Substitutions in an antibody Fv designed against FlbT

The target was the flagellar biosynthesis repressor FlbT from Rhodospirillales: MPLIIDLKPGEKLIINGAVLENASSNTKVRVLNDCSILRQKEILSDDDSVTPASRVYFALQCAYIFPSKRAEYLRMYSHYLDSYVMACPSAAILATEISEAVAEGHYYKALKSTRHLLDHENKVLGLLQHAAEAEVEAEAEAEAGVEAGAGGEEPGAAEE

The starting Fv had these heavy (HC) and light (LC) chains, each numbered sequentially: VH: EVQLVESGGGLVQPGGSLRLSCAASGFIGFWDKLHWVRQAPGKGLEWVSAIWVYIPMTYYADSVKGRFTISRDNSKNTLYLQMNSLRAEDTAVYYCARSSELEDSYSNAIDVWGQGTLVTVSS VL: DIQMTQSPSSLSASVGDRVTITCQASQDINDWFNWYQQKPGKAPKLLIYDATSLQTGVPSRFSGSGSGTDFTFTISSLQPEDIATYYCQQNFDTPWTFGQGTKVEIK

This is the structural model for those sequences.
Amino acid sequence: MPLIIDLKPGEKLIINGAVLENASSNTKVRVLNDCSILRQKEILSDDDSVTPASRVYFALQCAYIFPSKRAEYLRMYSHYLDSYVMACPSAAILATEISEAVAEGHYYKALKSTRHLLDHENKVLGLLQHAAEAEVEAEAEAEAGVEAGAGGEEPGAAEE
Amino acid sequence: EVQLVESGGGLVQPGGSLRLSCAASGFIGFWDKLHWVRQAPGKGLEWVSAIWVYIPMTYYADSVKGRFTISRDNSKNTLYLQMNSLRAEDTAVYYCARSSELEDSYSNAIDVWGQGTLVTVSS
Amino acid sequence: DIQMTQSPSSLSASVGDRVTITCQASQDINDWFNWYQQKPGKAPKLLIYDATSLQTGVPSRFSGSGSGTDFTFTISSLQPEDIATYYCQQNFDTPWTFGQGTKVEIK
Repeated sequence: MPLIIDLKPGEKLIINGAVLENASSNTKVRVLNDCSILRQKEILSDDDSVTPASRVYFALQCAYIFPSKRAEYLRMYSHYLDSYVMACPSAAILATEISEAVAEGHYYKALKSTRHLLDHENKVLGLLQHAAEAEVEAEAEAEAGVEAGAGGEEPGAAEE
Repeated sequence: EVQLVESGGGLVQPGGSLRLSCAASGFIGFWDKLHWVRQAPGKGLEWVSAIWVYIPMTYYADSVKGRFTISRDNSKNTLYLQMNSLRAEDTAVYYCARSSELEDSYSNAIDVWGQGTLVTVSS
Repeated sequence: DIQMTQSPSSLSASVGDRVTITCQASQDINDWFNWYQQKPGKAPKLLIYDATSLQTGVPSRFSGSGSGTDFTFTISSLQPEDIATYYCQQNFDTPWTFGQGTKVEIK
């Protein structure tokens, strides 16, 4: 099926590394043959520096989009990826997949693979948060049990 | 909560040069632009120049083309305006500004302004 | 270049009055149009973007309407703190251009 892309005024589309912007009213673009496409929502902003995996993605997307600065962004990408793997060795296989694509000059493929690094990071952060919440709840239950036992003089209440 | 602080204004003779700086703090988005907008004493606002934060493109008003150069230091998040061959009509308060894609919009509106720095070109 | 013609150049109104300012673009600019407020001695402040969208933190008495070439800015009930010069501005094409301003005063 032919791909049809709707673009709002000012919305960007990246085709084979070139950045296009709709400078007029709502429009449709029909893609007639195979190409590498990124939608504006697939471009990460430097929103904050909270997530190390997003720094990898950000550097790599800039290397993809800006050939004249590619060497600079690839140096940033390498630094952030190495740092990520040092902190999270379980990502070593994902990092190898990404760096192999980069070494072959397949930056679009590398970006798609880097989305799995973002997913890995979310999983790791989610697991750490759940473990911390479980510890807080266990401590609160232990204190409530002690306070309930110590406060068992509530009038007429058969507690636990 | 982007903040912009200009510096480098002052008194300069016609034909002279001056470099303005703008220190940006806070979040700067991928599709943001940074601008210089000036206001002559008692007059309205005049857009001077813009640069995309990440795209390597710059824009100038005709009145300053060839004399002014906008640039950005990515490592320091600092915007510059190099002003050469200054004329009396360049006398103005120069504002640093950021334009951004706002909520539910892909157009790029100026939503943050610095306090301005005064440039006076006088003999 | 896209010219922005703002009207009136100045006005005086009483507290509580409805104030209307118009701006006309020399060509169709869709909704790539903004309103700014500048109080004396201060930097401009964005009030309305995309012709009709109210910026976060801006009081609801401010509103904008229009599209294409004709745009209107309204203060539904003028307050003393609304003394300022108001500018329209297009961000459709470079150079970006402003209207000449409308100075709003209290009678």

Every structure and outcome here was a computed prediction of the interface, and none was measured in a laboratory.

The first mutant carried LC Phe92Tyr, and predicted binding was essentially unchanged. The phenylalanine, in CDR-L3, only grazed target Ala23, and tyrosine did the same, its hydroxyl finding no partner on FlbT. The starting design remained the template, the best design so far and the basis for the next mutant.

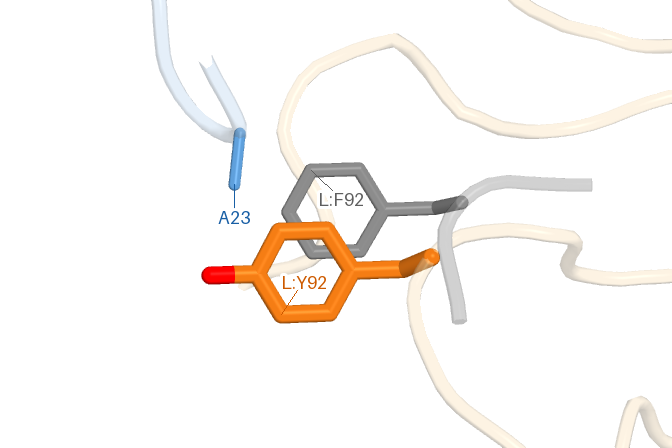
LC Phe92Tyr is shown beside target Ala23, with the old side chain gray, the new one orange and the target's residues blue. Each close-up shows one of several predicted models, with close polar atoms joined by dashes; a bond that most other predictions lack is treated as absent in the text.

With HC Tyr54Ile, computed binding went down sharply. This CDR-H2 tyrosine had hydrogen-bonded to target Asp46 while resting against target Phe58 and Phe66. With isoleucine, the antibody could not be placed reliably on FlbT. Isoleucine has neither a ring nor a hydroxyl, so hydrophobicity alone was apparently not enough here.

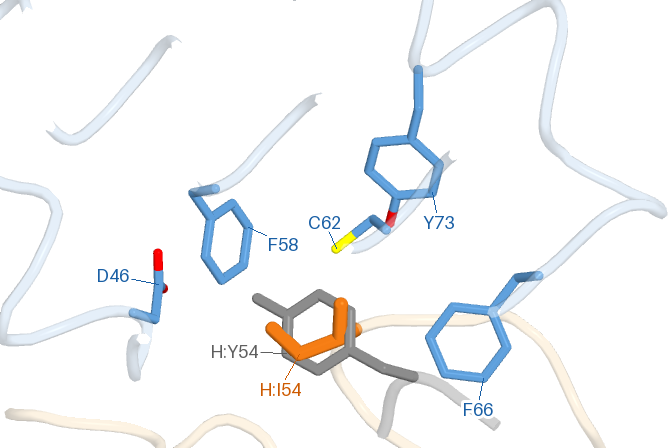
HC Tyr54Ile is shown among target Asp46, Phe58, Cys62, Phe66 and Tyr73.

HC Gly29Thr, in CDR-H1, was expected neither to help nor to hurt. Glycine brushed target Ser45, and threonine did no more. There seemed to be room for a side chain, but this short, branched one added nothing.

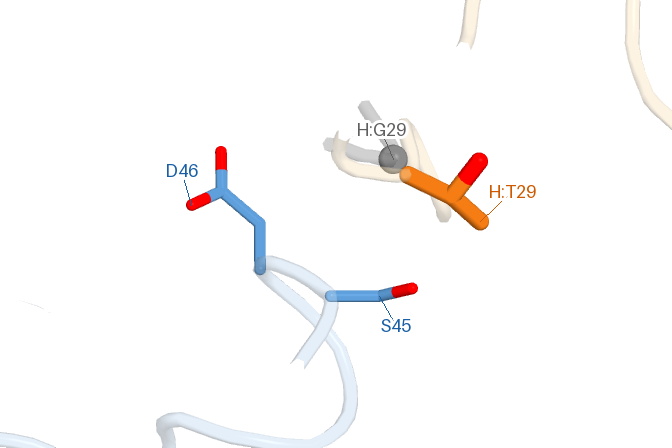
HC Gly29Thr appears next to target Ser45 and Asp46.

The next mutant combined HC Phe27His, Trp31Leu and Pro56Tyr, and the modelled interface deteriorated badly. In CDR-H1, Phe27 had lain against target Ser45, Asp46 and Asp47, and Trp31 against target Lys12, Val19, Gln40 and Ile43. In CDR-H2, Pro56 had met target Phe66. The mutant gave no trustworthy complex. Shrinking two aromatic side chains could have cost packing, and removing a proline could have loosened a loop, but the effects could not be separated.

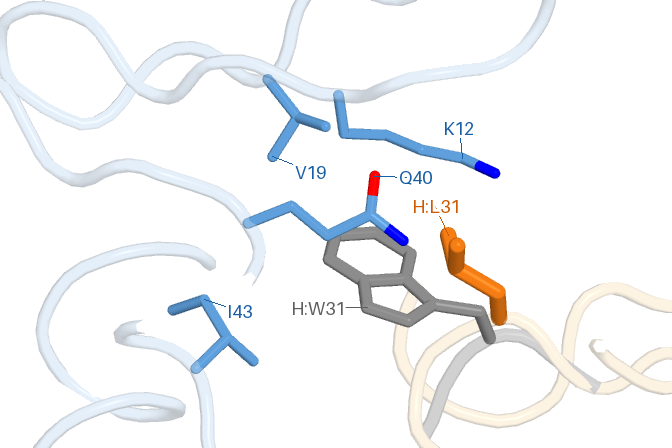
HC Trp31Leu is overlaid on the template's pose, with target Lys12, Val19, Gln40 and Ile43.

LC Trp32Met was expected to enhance affinity. The tryptophan, in CDR-L1, had leaned on target Pro9 and Gly10, whereas methionine made no consistent contact with FlbT. The contacts therefore did not explain the gain, though a slimmer, more flexible side chain may have let neighbouring loops settle. This mutant became the template.

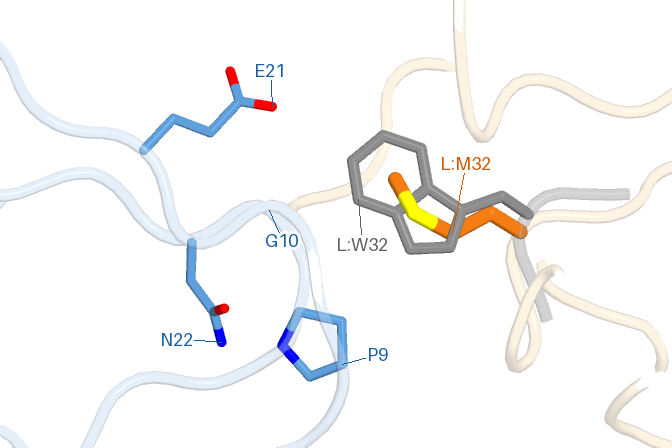
LC Trp32Met is shown with target Pro9, Gly10, Glu21 and Asn22.

After HC Tyr106Val, predicted binding was reduced. The CDR-H3 tyrosine had covered target Lys8, Gly10, Glu11 and Gln40. Valine kept a backbone hydrogen bond to target Lys12 and still met Lys8 and Glu11, but was probably too short to span the rest. Elsewhere, HC Phe30 slipped away from target Ser45 and Phe58, and LC Asn30 from target Ser25. The template kept its tyrosine.

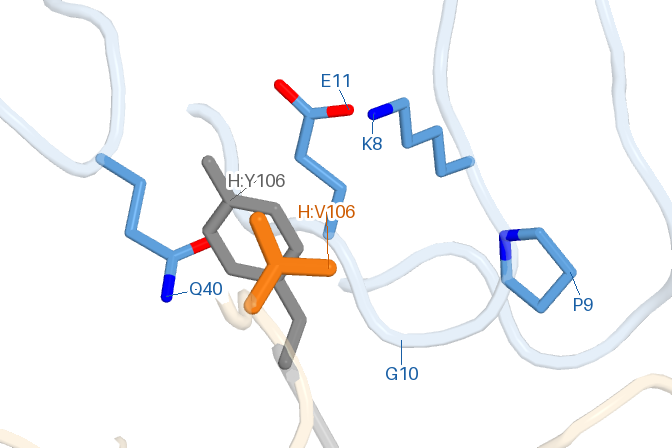
HC Tyr106Val is drawn against target Lys8 through Glu11 and Gln40.

HC Trp52His, in CDR-H2, was expected to hurt. Tryptophan had rested on target Lys12, and histidine held no lasting contact, while HC Tyr106 lost touch with target Gly10. A broad indole ring makes a good surface for a lysine side chain, and the smaller imidazole presumably could not replace it. The substitution was dropped.

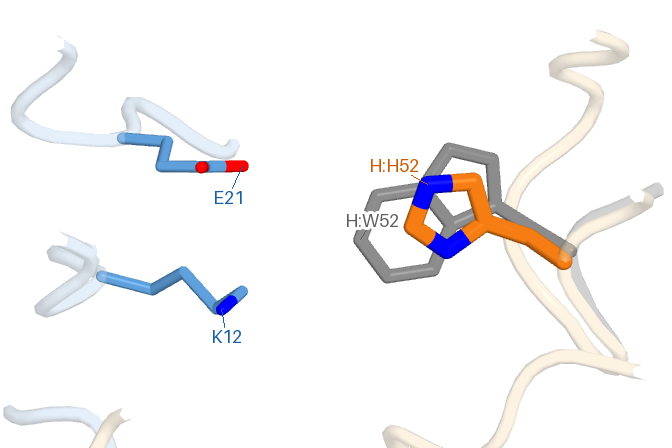
HC Trp52His appears with target Lys12 and Glu21.

When HC Ile28Asn, Phe30Ser and Ser107Phe were made together, computed binding fell steeply. HC Ile28 had only skimmed target Asp46, as had HC Ser107 target Pro9, but Phe30 in CDR-H1 had nestled among target Ile43, Ser45, Phe58 and Phe66. No dependable binding mode remained. Taking a ring out of that largely hydrophobic patch was a plausible cause, although none of the three substitutions was tested alone.

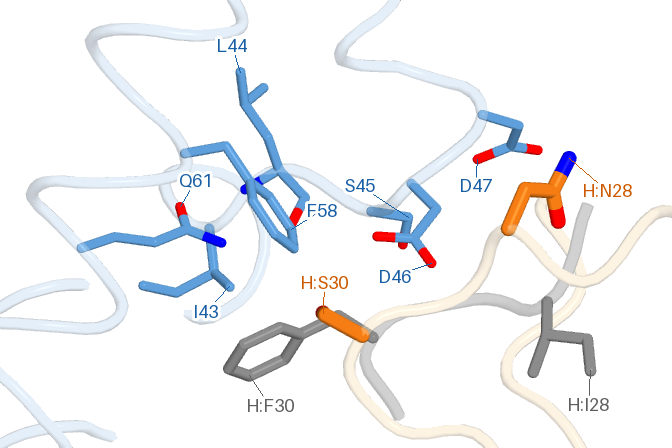
HC Phe30Ser and Ile28Asn are overlaid on the template's pose, near target Ile43 through Asp47, Phe58 and Gln61.

HC Ile55Phe came next, and the modelled interface improved. The CDR-H2 isoleucine had touched only target Phe66. Phenylalanine kept that contact and also reached target Val19, on a strand. The longer, flat side chain seemed to bridge the two hydrophobic residues and cover more nonpolar surface. It joined LC Met32 in the template.

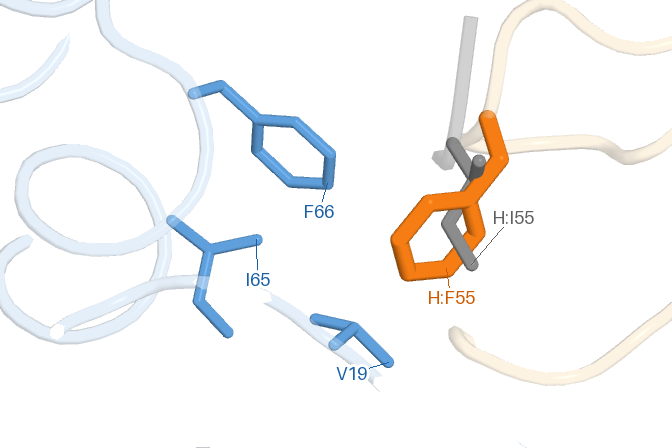
HC Ile55Phe is shown with target Val19, Ile65 and Phe66.

HC Trp31Asp was expected to reduce affinity greatly. The tryptophan had spread across target Lys12, Val19, Gln40 and Ile43, and with aspartate the antibody's position became uncertain. Although aspartate might in principle pair with the lysine, a small charged group was probably a poor neighbour for valine and isoleucine. This single substitution showed that the position mattered in its own right.

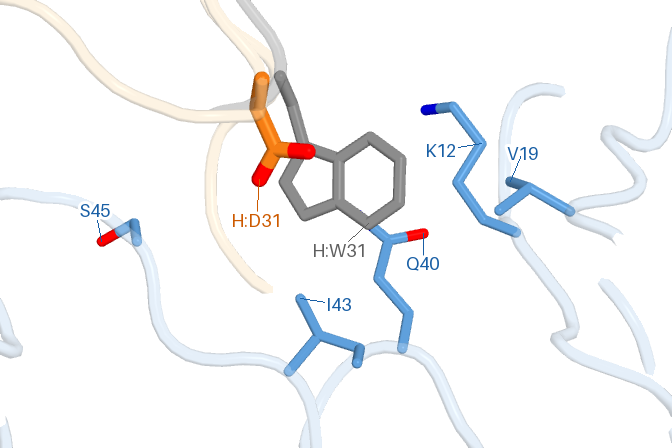
HC Trp31Asp is overlaid on the template's pose, among target Lys12, Val19, Gln40, Ile43 and Ser45.

For the mutant carrying HC Ile28Asn, Trp52Asn and Tyr106Trp, predicted binding was much reduced. In this template, HC Ile28 made only glancing contact with target Asp46, as did HC Trp52 with target Lys12 and Glu21, while HC Tyr106 still covered target Lys8, Gly10, Glu11 and Gln40. The mutant could not be positioned with confidence. Positions 52 and 106 had each been sensitive before, so either might have contributed.

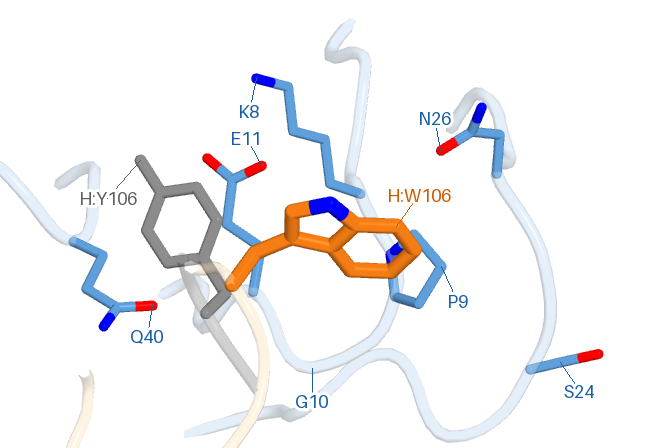
HC Tyr106Trp is overlaid on the template's pose, with target Lys8 through Glu11, Ser24, Asn26 and Gln40.

HC Phe30Trp, Tyr54Phe and Tyr106Met together were expected to hurt severely. HC Phe30 by now sat against target Cys62 and Ile65 as well as its earlier partners, so tryptophan may have been too bulky. Phenylalanine at HC position 54 lacked the hydroxyl that had bonded to target Asp46, and methionine at HC position 106 offered no ring to the stretch around target Gly10. No convincing complex emerged, and the blame could not be divided.

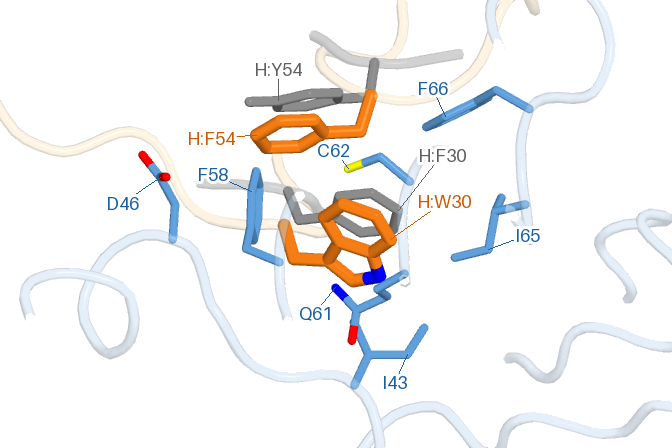
HC Phe30Trp and Tyr54Phe are shown with target Ile43, Asp46, Phe58, Gln61, Cys62, Ile65 and Phe66.

Another mutant joined HC Phe30Leu and Tyr106Trp with LC Asn30Lys, and computed binding went far down. Leucine removed the ring beside target Phe58 and Phe66, tryptophan enlarged the one beside target Lys8 and Glu11, and lysine put a long, charged chain where the CDR-L1 asparagine had met target Ser25. The antibody again found no clear placement, and any of these changes could have been responsible.

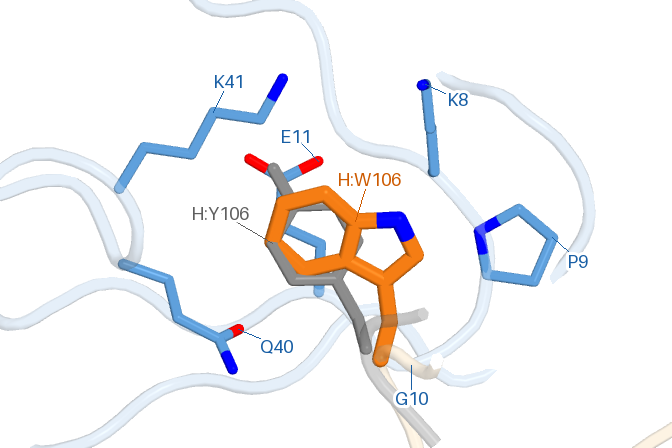
HC Tyr106Trp appears beside target Lys8 through Glu11, Gln40 and Lys41.

With HC Tyr106Arg alone, the modelled interface deteriorated markedly. Of the tyrosine's partners, arginine retained only target Lys8, bringing positive charges close together, and it formed no salt bridge with target Glu11. Repulsion on top of lost packing may explain why the setback was larger than with valine. The template stayed as it was.

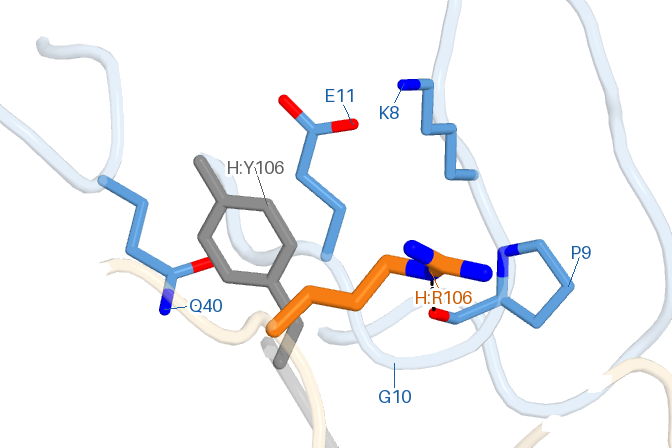
HC Tyr106Arg is drawn with target Lys8 through Glu11 and Gln40.

HC Ser107Ile left predicted binding about the same. The CDR-H3 serine had no persistent contact in this template, whereas isoleucine reached target Pro9, and HC Phe55 also picked up target Ile65. The added contacts brought no evident benefit, and the substitution was not carried forward.

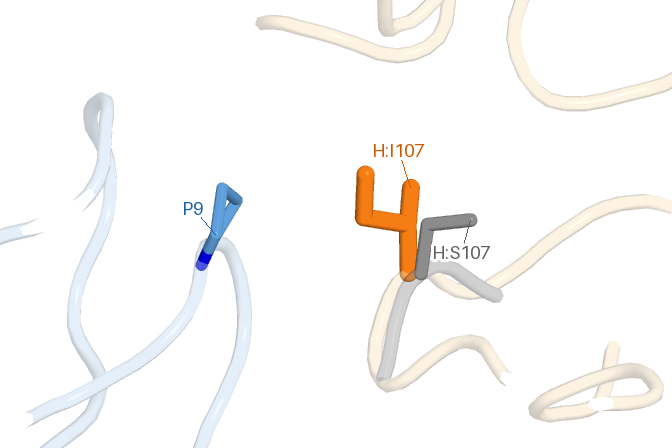
HC Ser107Ile is shown next to target Pro9.

The combination of HC Ile28Leu, Gly29Asn and Met57Asn was expected to enhance affinity. HC Leu28 only brushed target Asp46, as isoleucine had, and HC position 57, in CDR-H2, made no steady contact before or after. The visible change was at HC position 29. Where glycine had merely grazed target Asp46, asparagine lay against target Ser45 and Asp47, hydrogen-bonded to both, and also bonded to the backbone of Asp46 and Asp47. An amide can both donate and accept hydrogen bonds, and it reaches farther than the hydroxyl of the threonine tried earlier. That made HC Asn29 a plausible contributor, but no mutant isolated it, and all three substitutions were kept.

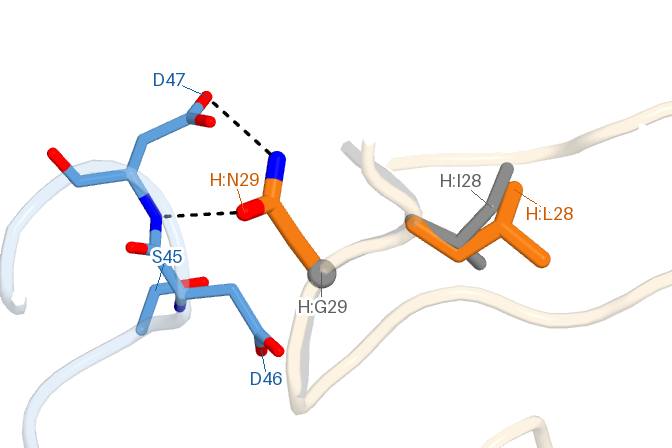
HC Gly29Asn and Ile28Leu are shown with target Ser45, Asp46 and Asp47.

The best design overall thus carried LC Trp32Met together with HC Ile28Leu, Gly29Asn, Ile55Phe and Met57Asn. Its predicted binding was greatly improved over the start, and its interface was modelled with confidence.

Its sequence was: VH: EVQLVESGGGLVQPGGSLRLSCAASGFLNFWDKLHWVRQAPGKGLEWVSAIWVYFPNTYYADSVKGRFTISRDNSKNTLYLQMNSLRAEDTAVYYCARSSELEDSYSNAIDVWGQGTLVTVSS VL: DIQMTQSPSSLSASVGDRVTITCQASQDINDMFNWYQQKPGKAPKLLIYDATSLQTGVPSRFSGSGSGTDFTFTISSLQPEDIATYYCQQNFDTPWTFGQGTKVEIK

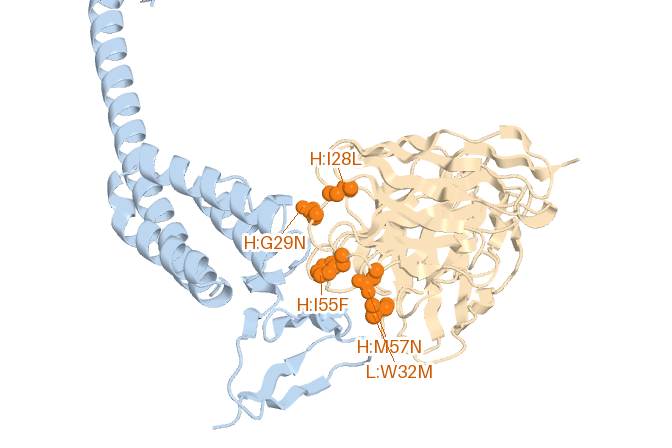
The whole final complex is shown with FlbT pale blue, the antibody pale orange and the side chains that differ from the start as orange spheres.

Against FlbT, the predictions favored an interface carried mainly by heavy-chain aromatics. HC Phe30, Tyr54 and Phe55 gathered around target Phe66 and its hydrophobic neighbours, HC Trp31 covered target Val19 and Ile43, and HC Tyr106 lay along target Lys8, Gly10 and Glu11. Polar groups complemented those rings: the HC Asn29 amide at target Ser45 through Asp47, the HC Tyr54 hydroxyl at target Asp46, and LC Asn30 at target Ser25. HC Glu101, which was never varied, formed a salt bridge with target Lys12 and a hydrogen bond with target Gln40.

The predictions also preferred methionine to tryptophan at LC position 32, and tryptophan to histidine at HC position 52. They disfavored trading the rings at HC positions 31, 54 and 106 for smaller side chains, or placing a positive charge beside target Lys8, and every combination that altered HC Phe30 fared poorly. They favored keeping that aromatic core intact while extending hydrophobic packing and hydrogen bonding right beside it.